User: The target is the ribonuclease VapC from Thermococci: MGAVLDTNVIIEVARGNETVLRDVLSIDSTFYITSVTKFEILIGIPRKKELLWFNILEELPFEGRAAEIAAYLHKKLKEMGNMLSLRDLFIAAICLVNDIPLVTLDEDFKILRDFGLEVHIIRRQ

The starting design is a 72-residue minibinder: MSEQKIDALKGLLKVLVAAKSGKLTPSQLKRDYDYAYETLEKAIEDDDDDDDDENEFIKKIFSIVYKIIFEQ

Predicted starting complex, target first:
């Protein structure tokens, strides 16, 4: 199976956060990064330990099917009064299109469990 | 980062996959782990632009995976 690692998880892994590393490696053994996370790291000042994972983890792209799912989620969440950032929607849509769980530090993703997203919320400590 | 260091980490993650599958004995897993670690050691020796901070980070990942597989 596998799990998609959110941007905040990659950052904490790169910092050598042992708690996050242990939790991630305990959840699964096959890991993915999204093109959205790649973009987020590259527009910042990327650290060597963050860039490392681009060559190791398989990248999942944001494509037309994911765009359709993201649009659907945006409309449904707006109806519920629970807007999420476009970034969150794109990452979640990639996970849903591929039927792969998300690992993140961000509790905002919890609402997307209502739409079939398997979310593992881990903690910084 | 050298391609050999990347290969070592990929090898380590494959050992973790195999460990979680339950299909290999502890001896087989230890052999595969040791091979990935030897690949890392050779990569560190061969790297002309060696980064001690990067090497310690990779060794930390190896250590955590070892504990997950063999110390539970």
């Amino acid at each position: 199976m596998g799990a998609v690692l959110d941007t905040n998880v990659i950052i904490e892994v790169a910092r050598g956060n042992e708690t996050v590393l242990r939790d991630v490696l305990s959840i699964d053994s096959t890991f993915y990064i999204t093109s959205v996370t790649k973009f987020e790291i590259l527009i910042g000042i990327p650290r060597k330990k963050e860039l490392l994972w681009f060559n190791i983890l398989e990248e999942l792209p944001f494509e037309g099917r994911a765009a359709e799912i993201a649009a659907y989620l945006h409309k449904k969440l707006k109806e519920m009064g629970n807007m999420l950032s476009l970034r969150d929607l794109f990452i979640a849509a990639i996970c849903l299109v591929n039927d792969i769980p998300l690992v993140t530090l961000d509790e905002d993703f919890k609402i997307l469990r209502d739409f079939g997203l398997e979310v593992h919320i881990i903690r910084r400590q | 980062m050298s391609e050999q260091k990347i290969d070592a980490l990929k090898g380590l993650l494959k050992v973790l996959v195999a460990a979680k599958s339950g299909k290999l004995t502890p001896s087989q897993l230890k052999r595969d782990y040791d091979y990935a670690y030897e690949t890392l050691e050779k990569a560190i020796e061969d790297d002309d632009d060696d980064d001690d901070d990067e090497n310690e980070f990779i060794k930390k990942i190896f250590s955590i995976v070892y504990k997950i597989i063999f110390e539970q």

Where do they meet?

Advisor: Binder helices 1 and 3 cover a mostly helical site. The target offers hydrophobic Val13, Leu21, Leu25, Leu52, Trp53 and Ile56, alongside charged Glu18, Arg22, Lys48 and Lys49 and a loop containing Asp28 and Ser29. All structures and outcomes discussed here are computed predictions, with no experimental measurement behind them.

User: What is the expected affinity change for the I64D variant?

Advisor: A large decrease. The binder's Ile64, on helix 3, rests against target Glu18, Leu21, Arg22 and Leu25. With aspartate, the binder cannot be placed reliably, so its contacts are unknown. Burying a carboxylate beside two leucines is probably costly. The starting design remains the parent, the best design so far, on which each round builds.

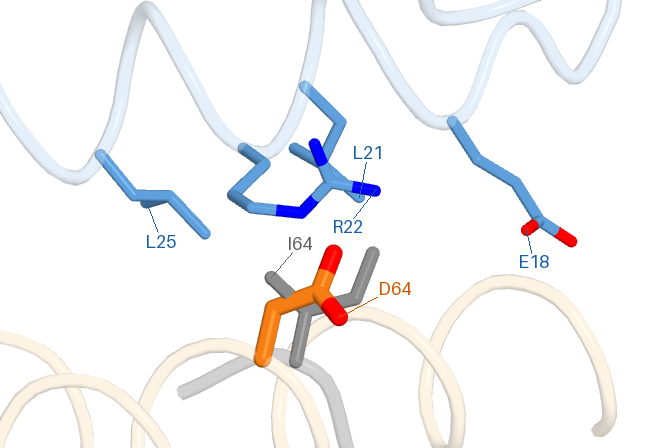
I64D is shown with the old side chain in gray, the new one in orange, and target Glu18, Leu21, Arg22 and Leu25 in blue. Throughout, dashed lines are the polar contacts of just the one model drawn; only those that persist from model to model count as bonds in the text.

User: Comment on whether E54Q favours or disfavours binding.

Advisor: It is predicted to do neither. Glu54 on binder helix 3 only grazes target Lys48, as does glutamine, so its charge seems to contribute little. The parent stays.

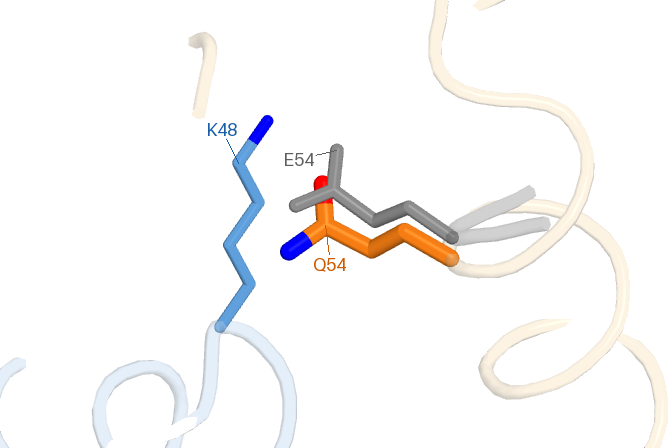
E54Q is shown beside target Lys48.

User: Is D53N worth pursuing for binding?

Advisor: No, it is predicted to bind far worse. Asp53 on binder helix 3 forms a salt bridge with target Lys49, which asparagine hardly contacts. Binder Lys10 also loses target Ile56. Since asparagine is similar in size but neutral, negative charge probably matters here. Asp53 is kept.

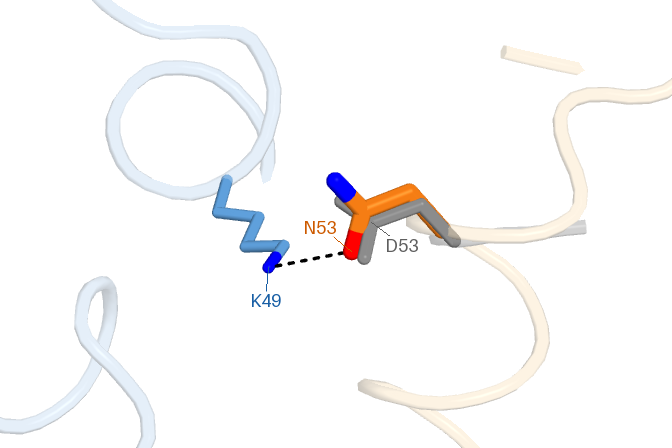
D53N is shown beside target Lys49.

User: Is K60M predicted to bind the target more strongly?

Advisor: Yes, the modelled binding is stronger. On binder helix 3, Lys60 hydrogen-bonds to the backbone of target Gly16, whereas methionine lies against Glu18. Binder Val65 loses contact with target Leu25. Methionine may cover the carbon portion of Glu18 without the cost of stripping water from a charged lysine. This variant becomes the parent.

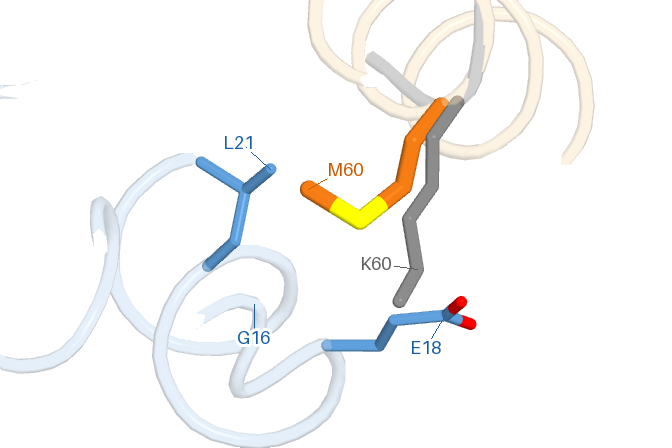
K60M is shown with target Gly16, Glu18 and Leu21.

User: Classify the effect of I64V/I68L on affinity: enhancing, neutral, or detrimental?

Advisor: Enhancing, by prediction. Both sit on binder helix 3. Val64 keeps the contacts with target Glu18, Leu21 and Arg22, while Leu68 retains Leu25 and adds Arg22. Binder Met60 also gains target Gly16 and Leu21. The reshaped hydrophobic face probably fits better, though neither substitution can be credited alone. Both carry forward.

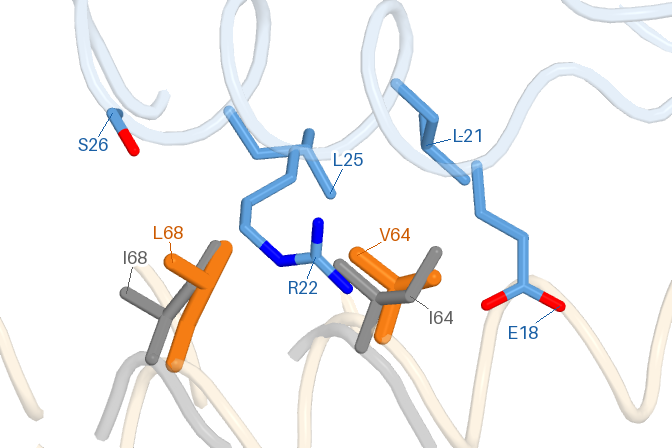
I64V/I68L is shown with target Glu18, Leu21, Arg22, Leu25 and Ser26.

User: Assuming D51V/F57E were built, would it beat the parent at binding?

Advisor: Probably not; it is expected to fall far short. In a binder loop, Val51 gives up the salt bridge to target Lys48. On helix 3, Phe57 nestles among target Val13, Ala14, Lys49, Leu52 and Trp53, but glutamate keeps only Leu52. Binder Asp53 also loses its salt bridge, and binder Lys20 loses target Ser26 and Asp28. Either substitution could be responsible, and neither is kept.

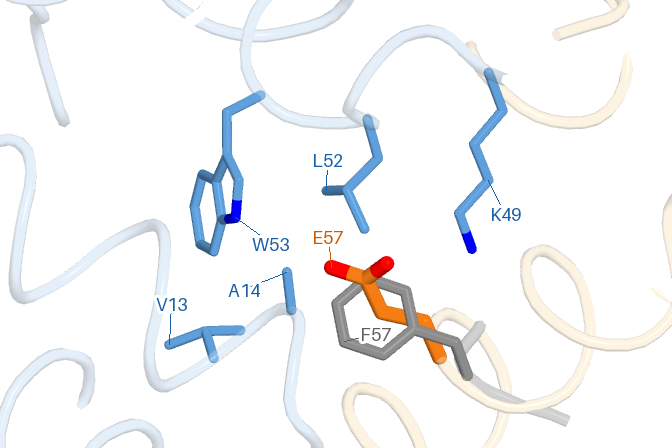
F57E is shown among target Val13, Ala14, Lys49, Leu52 and Trp53.

User: What affinity change is expected for M1L/F57E?

Advisor: A large predicted decrease, so the parent stands. At the binder's N-terminus, Leu1 keeps methionine's contact with target Leu52 and adds Asn55. Binder Glu57 touches target Lys49 and Leu52 and hydrogen-bonds to Trp53, but leaves Val13 and Ala14, and binder Asp53 again loses its salt bridge. Two poor rounds share F57E, suggesting that this largely hydrophobic pocket resists a carboxylate, although neither isolates it.

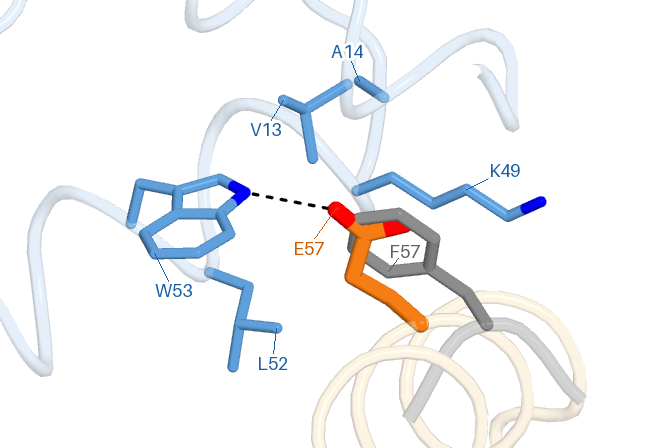
F57E is shown with target Val13, Ala14, Lys49, Leu52 and Trp53.

User: Does V17G/E54V favour or disfavour binding?

Advisor: It favours binding in the prediction. On binder helix 1, glycine largely gives up valine's contact with target Ser29. On helix 3, Val54 settles against target Lys48, which glutamate only skimmed, and binder Asp53 adds packing against Lys49. Binder Lys20 loses its hydrogen bond to target Asp28, and binder Met60 loses Leu21. Packing along the lysines' carbon chains may outweigh these losses, but the two substitutions' shares are unknown. Both enter the parent.

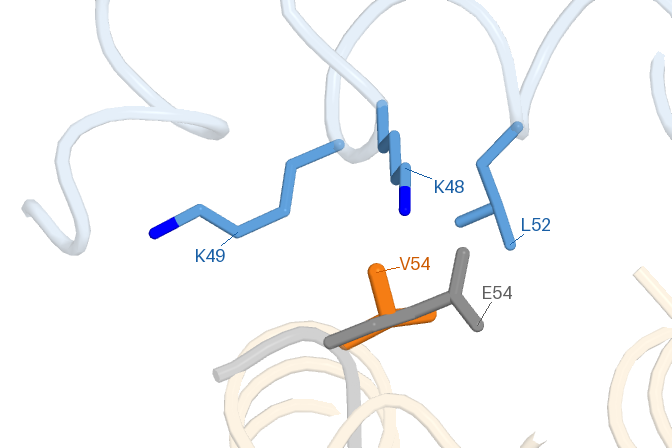
E54V is shown with target Lys48, Lys49 and Leu52.

User: Is G17T/K20I worth pursuing?

Advisor: No, its computed binding is far worse. On binder helix 1, Thr17 gains a hydrogen bond to target Ser29. However, Lys20 bonds to the backbone of target Leu25 and Ser26 and lies against Asp28 and Ser29, while isoleucine scarcely reaches the latter pair. Lysine's amine plausibly suits the free carbonyls at the end of that target helix, which a hydrocarbon cannot satisfy. The pair is dropped.

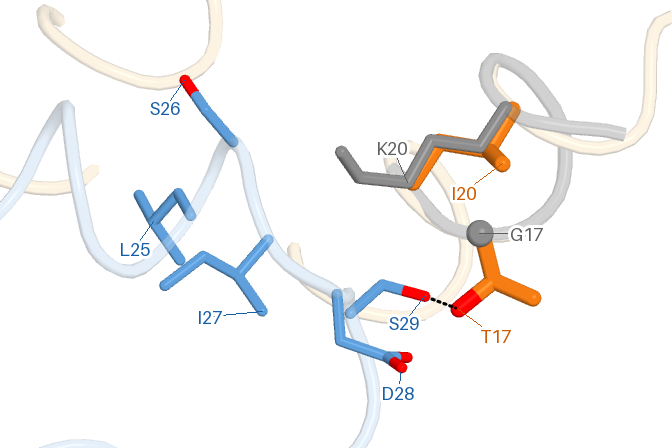
G17T/K20I is shown with the target stretch from Leu25 to Ser29.

User: Is L9F/L16F predicted to bind more strongly?

Advisor: No, it is predicted to bind more weakly. On binder helix 1, Phe9 keeps target Leu52 and Ile56 and adds Trp53, while Phe16 keeps Leu25 and Ser29. Binder Ile6 and Met60 gain target Ile56 and Leu21, respectively. These contacts do not explain the decline, though the rings may crowd the interface. Both leucines stay.

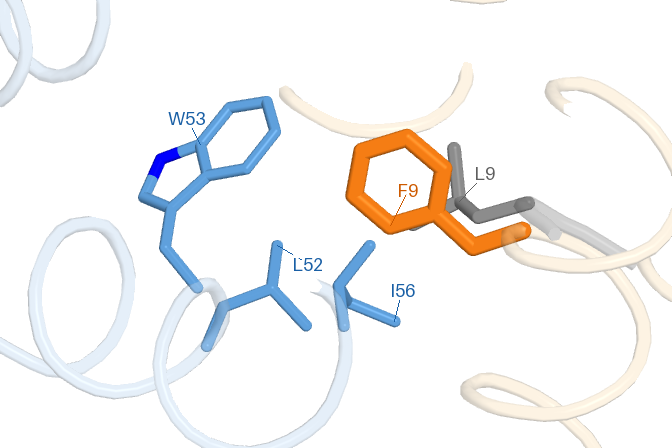
L9F is shown with target Leu52, Trp53 and Ile56.

User: Is L13Q/L16V enhancing, neutral, or detrimental for affinity?

Advisor: Detrimental, as modelled. On binder helix 1, Leu13 only brushes the target, while glutamine hydrogen-bonds to the backbone of target Ser29. The shorter Val16 keeps Ser29 but loses Leu25. Elsewhere, binder Lys10 loses target Ile56 and binder Met60 gains Leu21. The new bond may not repay the lost hydrophobic packing. The parent is unchanged.

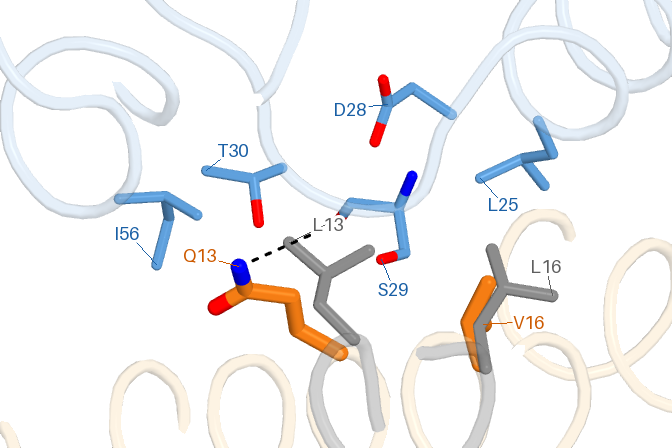
L13Q/L16V is shown with target Leu25, Asp28, Ser29, Thr30 and Ile56.

User: If V54W/L68Y were built, would it outdo the parent?

Advisor: Probably not; its predicted binding is far weaker. Binder Trp54 extends from target Lys48 to Lys49 and Leu52, while Tyr68 keeps Leu25 and trades Arg22 for Ser26. Binder Val65 gains target Leu25, but binder Lys10, Leu16 and Asp53 lose packing against Ile56, Leu25 and Lys49, respectively. One or both bulky rings may shift the binder, and neither is kept.

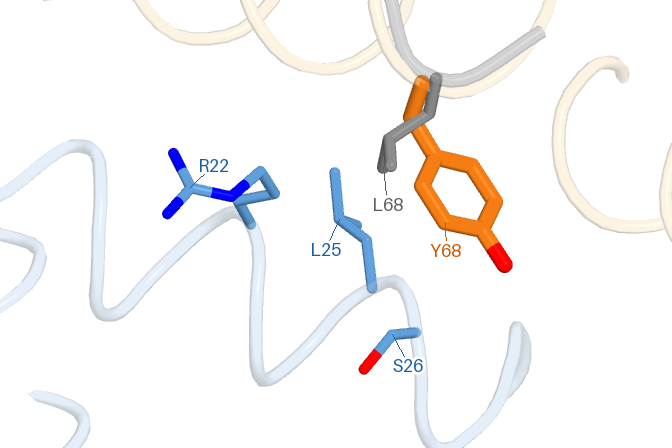
L68Y is shown with target Arg22, Leu25 and Ser26.

User: What is the expected affinity change for V64A?

Advisor: None to speak of is predicted. Binder Ala64 retains target Leu21 but loses Glu18 and Arg22, while binder Met60 and Val65 pick up Leu21 and Leu25, perhaps compensating. Since a small side chain is tolerated, aspartate's problem was more likely its charge. The parent keeps Val64.

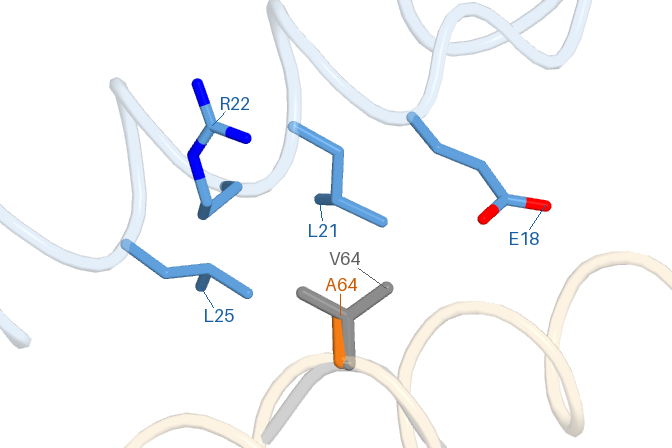
V64A is shown with target Glu18, Leu21, Arg22 and Leu25.

User: Comment on whether F57L/K67S favours or disfavours binding.

Advisor: It does neither in the prediction. Binder Leu57 keeps only target Val13 and Lys49. Further along helix 3, Ser67 hydrogen-bonds to target Arg22, which lysine hardly met. Binder Ile6, Val54 and Met60 gain contacts, while Leu68 loses target Arg22 and Asp53 loses its salt bridge. Gains may offset losses, so that bridge is not indispensable in every setting. The parent stays.

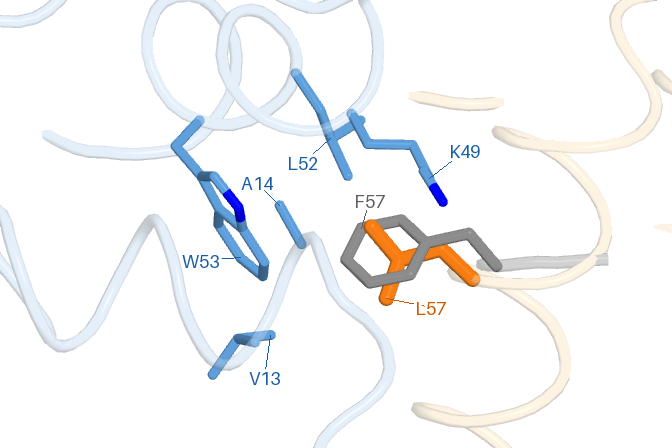
F57L is shown among target Val13, Ala14, Lys49, Leu52 and Trp53.

User: Is I6V worth pursuing?

Advisor: Not for binding, which is predicted to be about the same. On binder helix 1, either residue rests on target Asn55, so isoleucine's extra carbon seems unimportant. Ile6 remains.

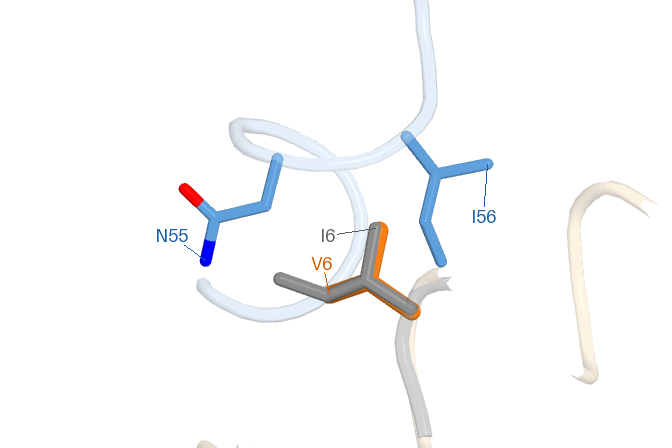
I6V is shown with target Asn55 and Ile56.

User: Is F57Y/K67W predicted to bind more strongly?

Advisor: No, its modelled binding is comparable. Binder Tyr57 fills much the same pocket, hydrogen-bonding to target Trp53 and the Val13 backbone, while binder Trp67 leans on target Arg22. Binder Met60 gains target Leu21, but binder Lys10, Asp53 and Ile61 lose packing contacts. The new bonds may merely repay the cost of burying a hydroxyl. Neither substitution is kept.

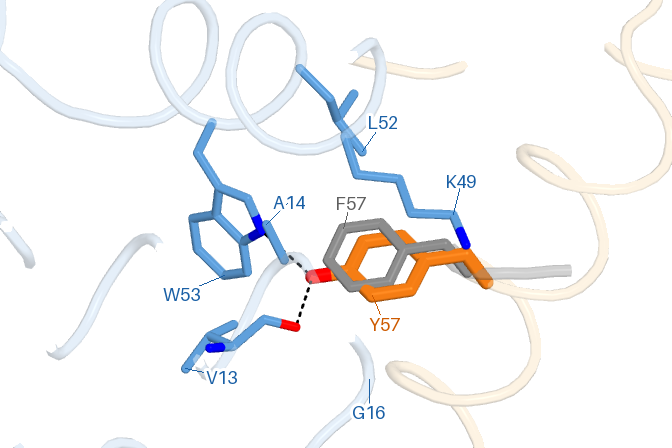
F57Y is shown among target Val13, Ala14, Gly16, Lys49, Leu52 and Trp53.

User: Which design is best overall?

Advisor: The one carrying V17G/E54V/K60M/I64V/I68L, which has a confidently modelled interface and is predicted to bind far better than the start: MSEQKIDALKGLLKVLGAAKSGKLTPSQLKRDYDYAYETLEKAIEDDDDDDDDVNEFIKMIFSVVYKLIFEQ

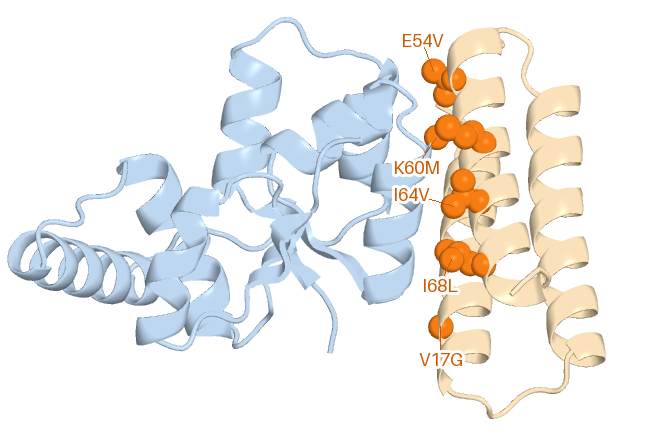
The final complex is shown with the target in pale blue, the binder in pale orange, and side chains that differ from the start as orange spheres.

User: What does this target want from a binder?

Advisor: The predictions favour a hydrophobic face of moderate bulk. On binder helix 3, Phe57 fills the pocket by target Trp53, with leucine or tyrosine tolerated in the pairs tried. Val54, Met60, Ile61, Val64 and Leu68 extend that face, and alanine also serves at 64. Helix 1 contributes Leu9 and Leu16. At the edges, the predictions favour binder Asp53 facing target Lys49, and probably binder Lys20 bonding to the backbone of target Leu25 and Ser26.

They disfavour aspartate at binder position 64 and neutral asparagine at 53. Less certainly, since these came in pairs, they argue against glutamate at 57, isoleucine at 20, a shorter side chain at 16, and aromatic rings at 9, 16, 54 and 68, even where those rings add contacts.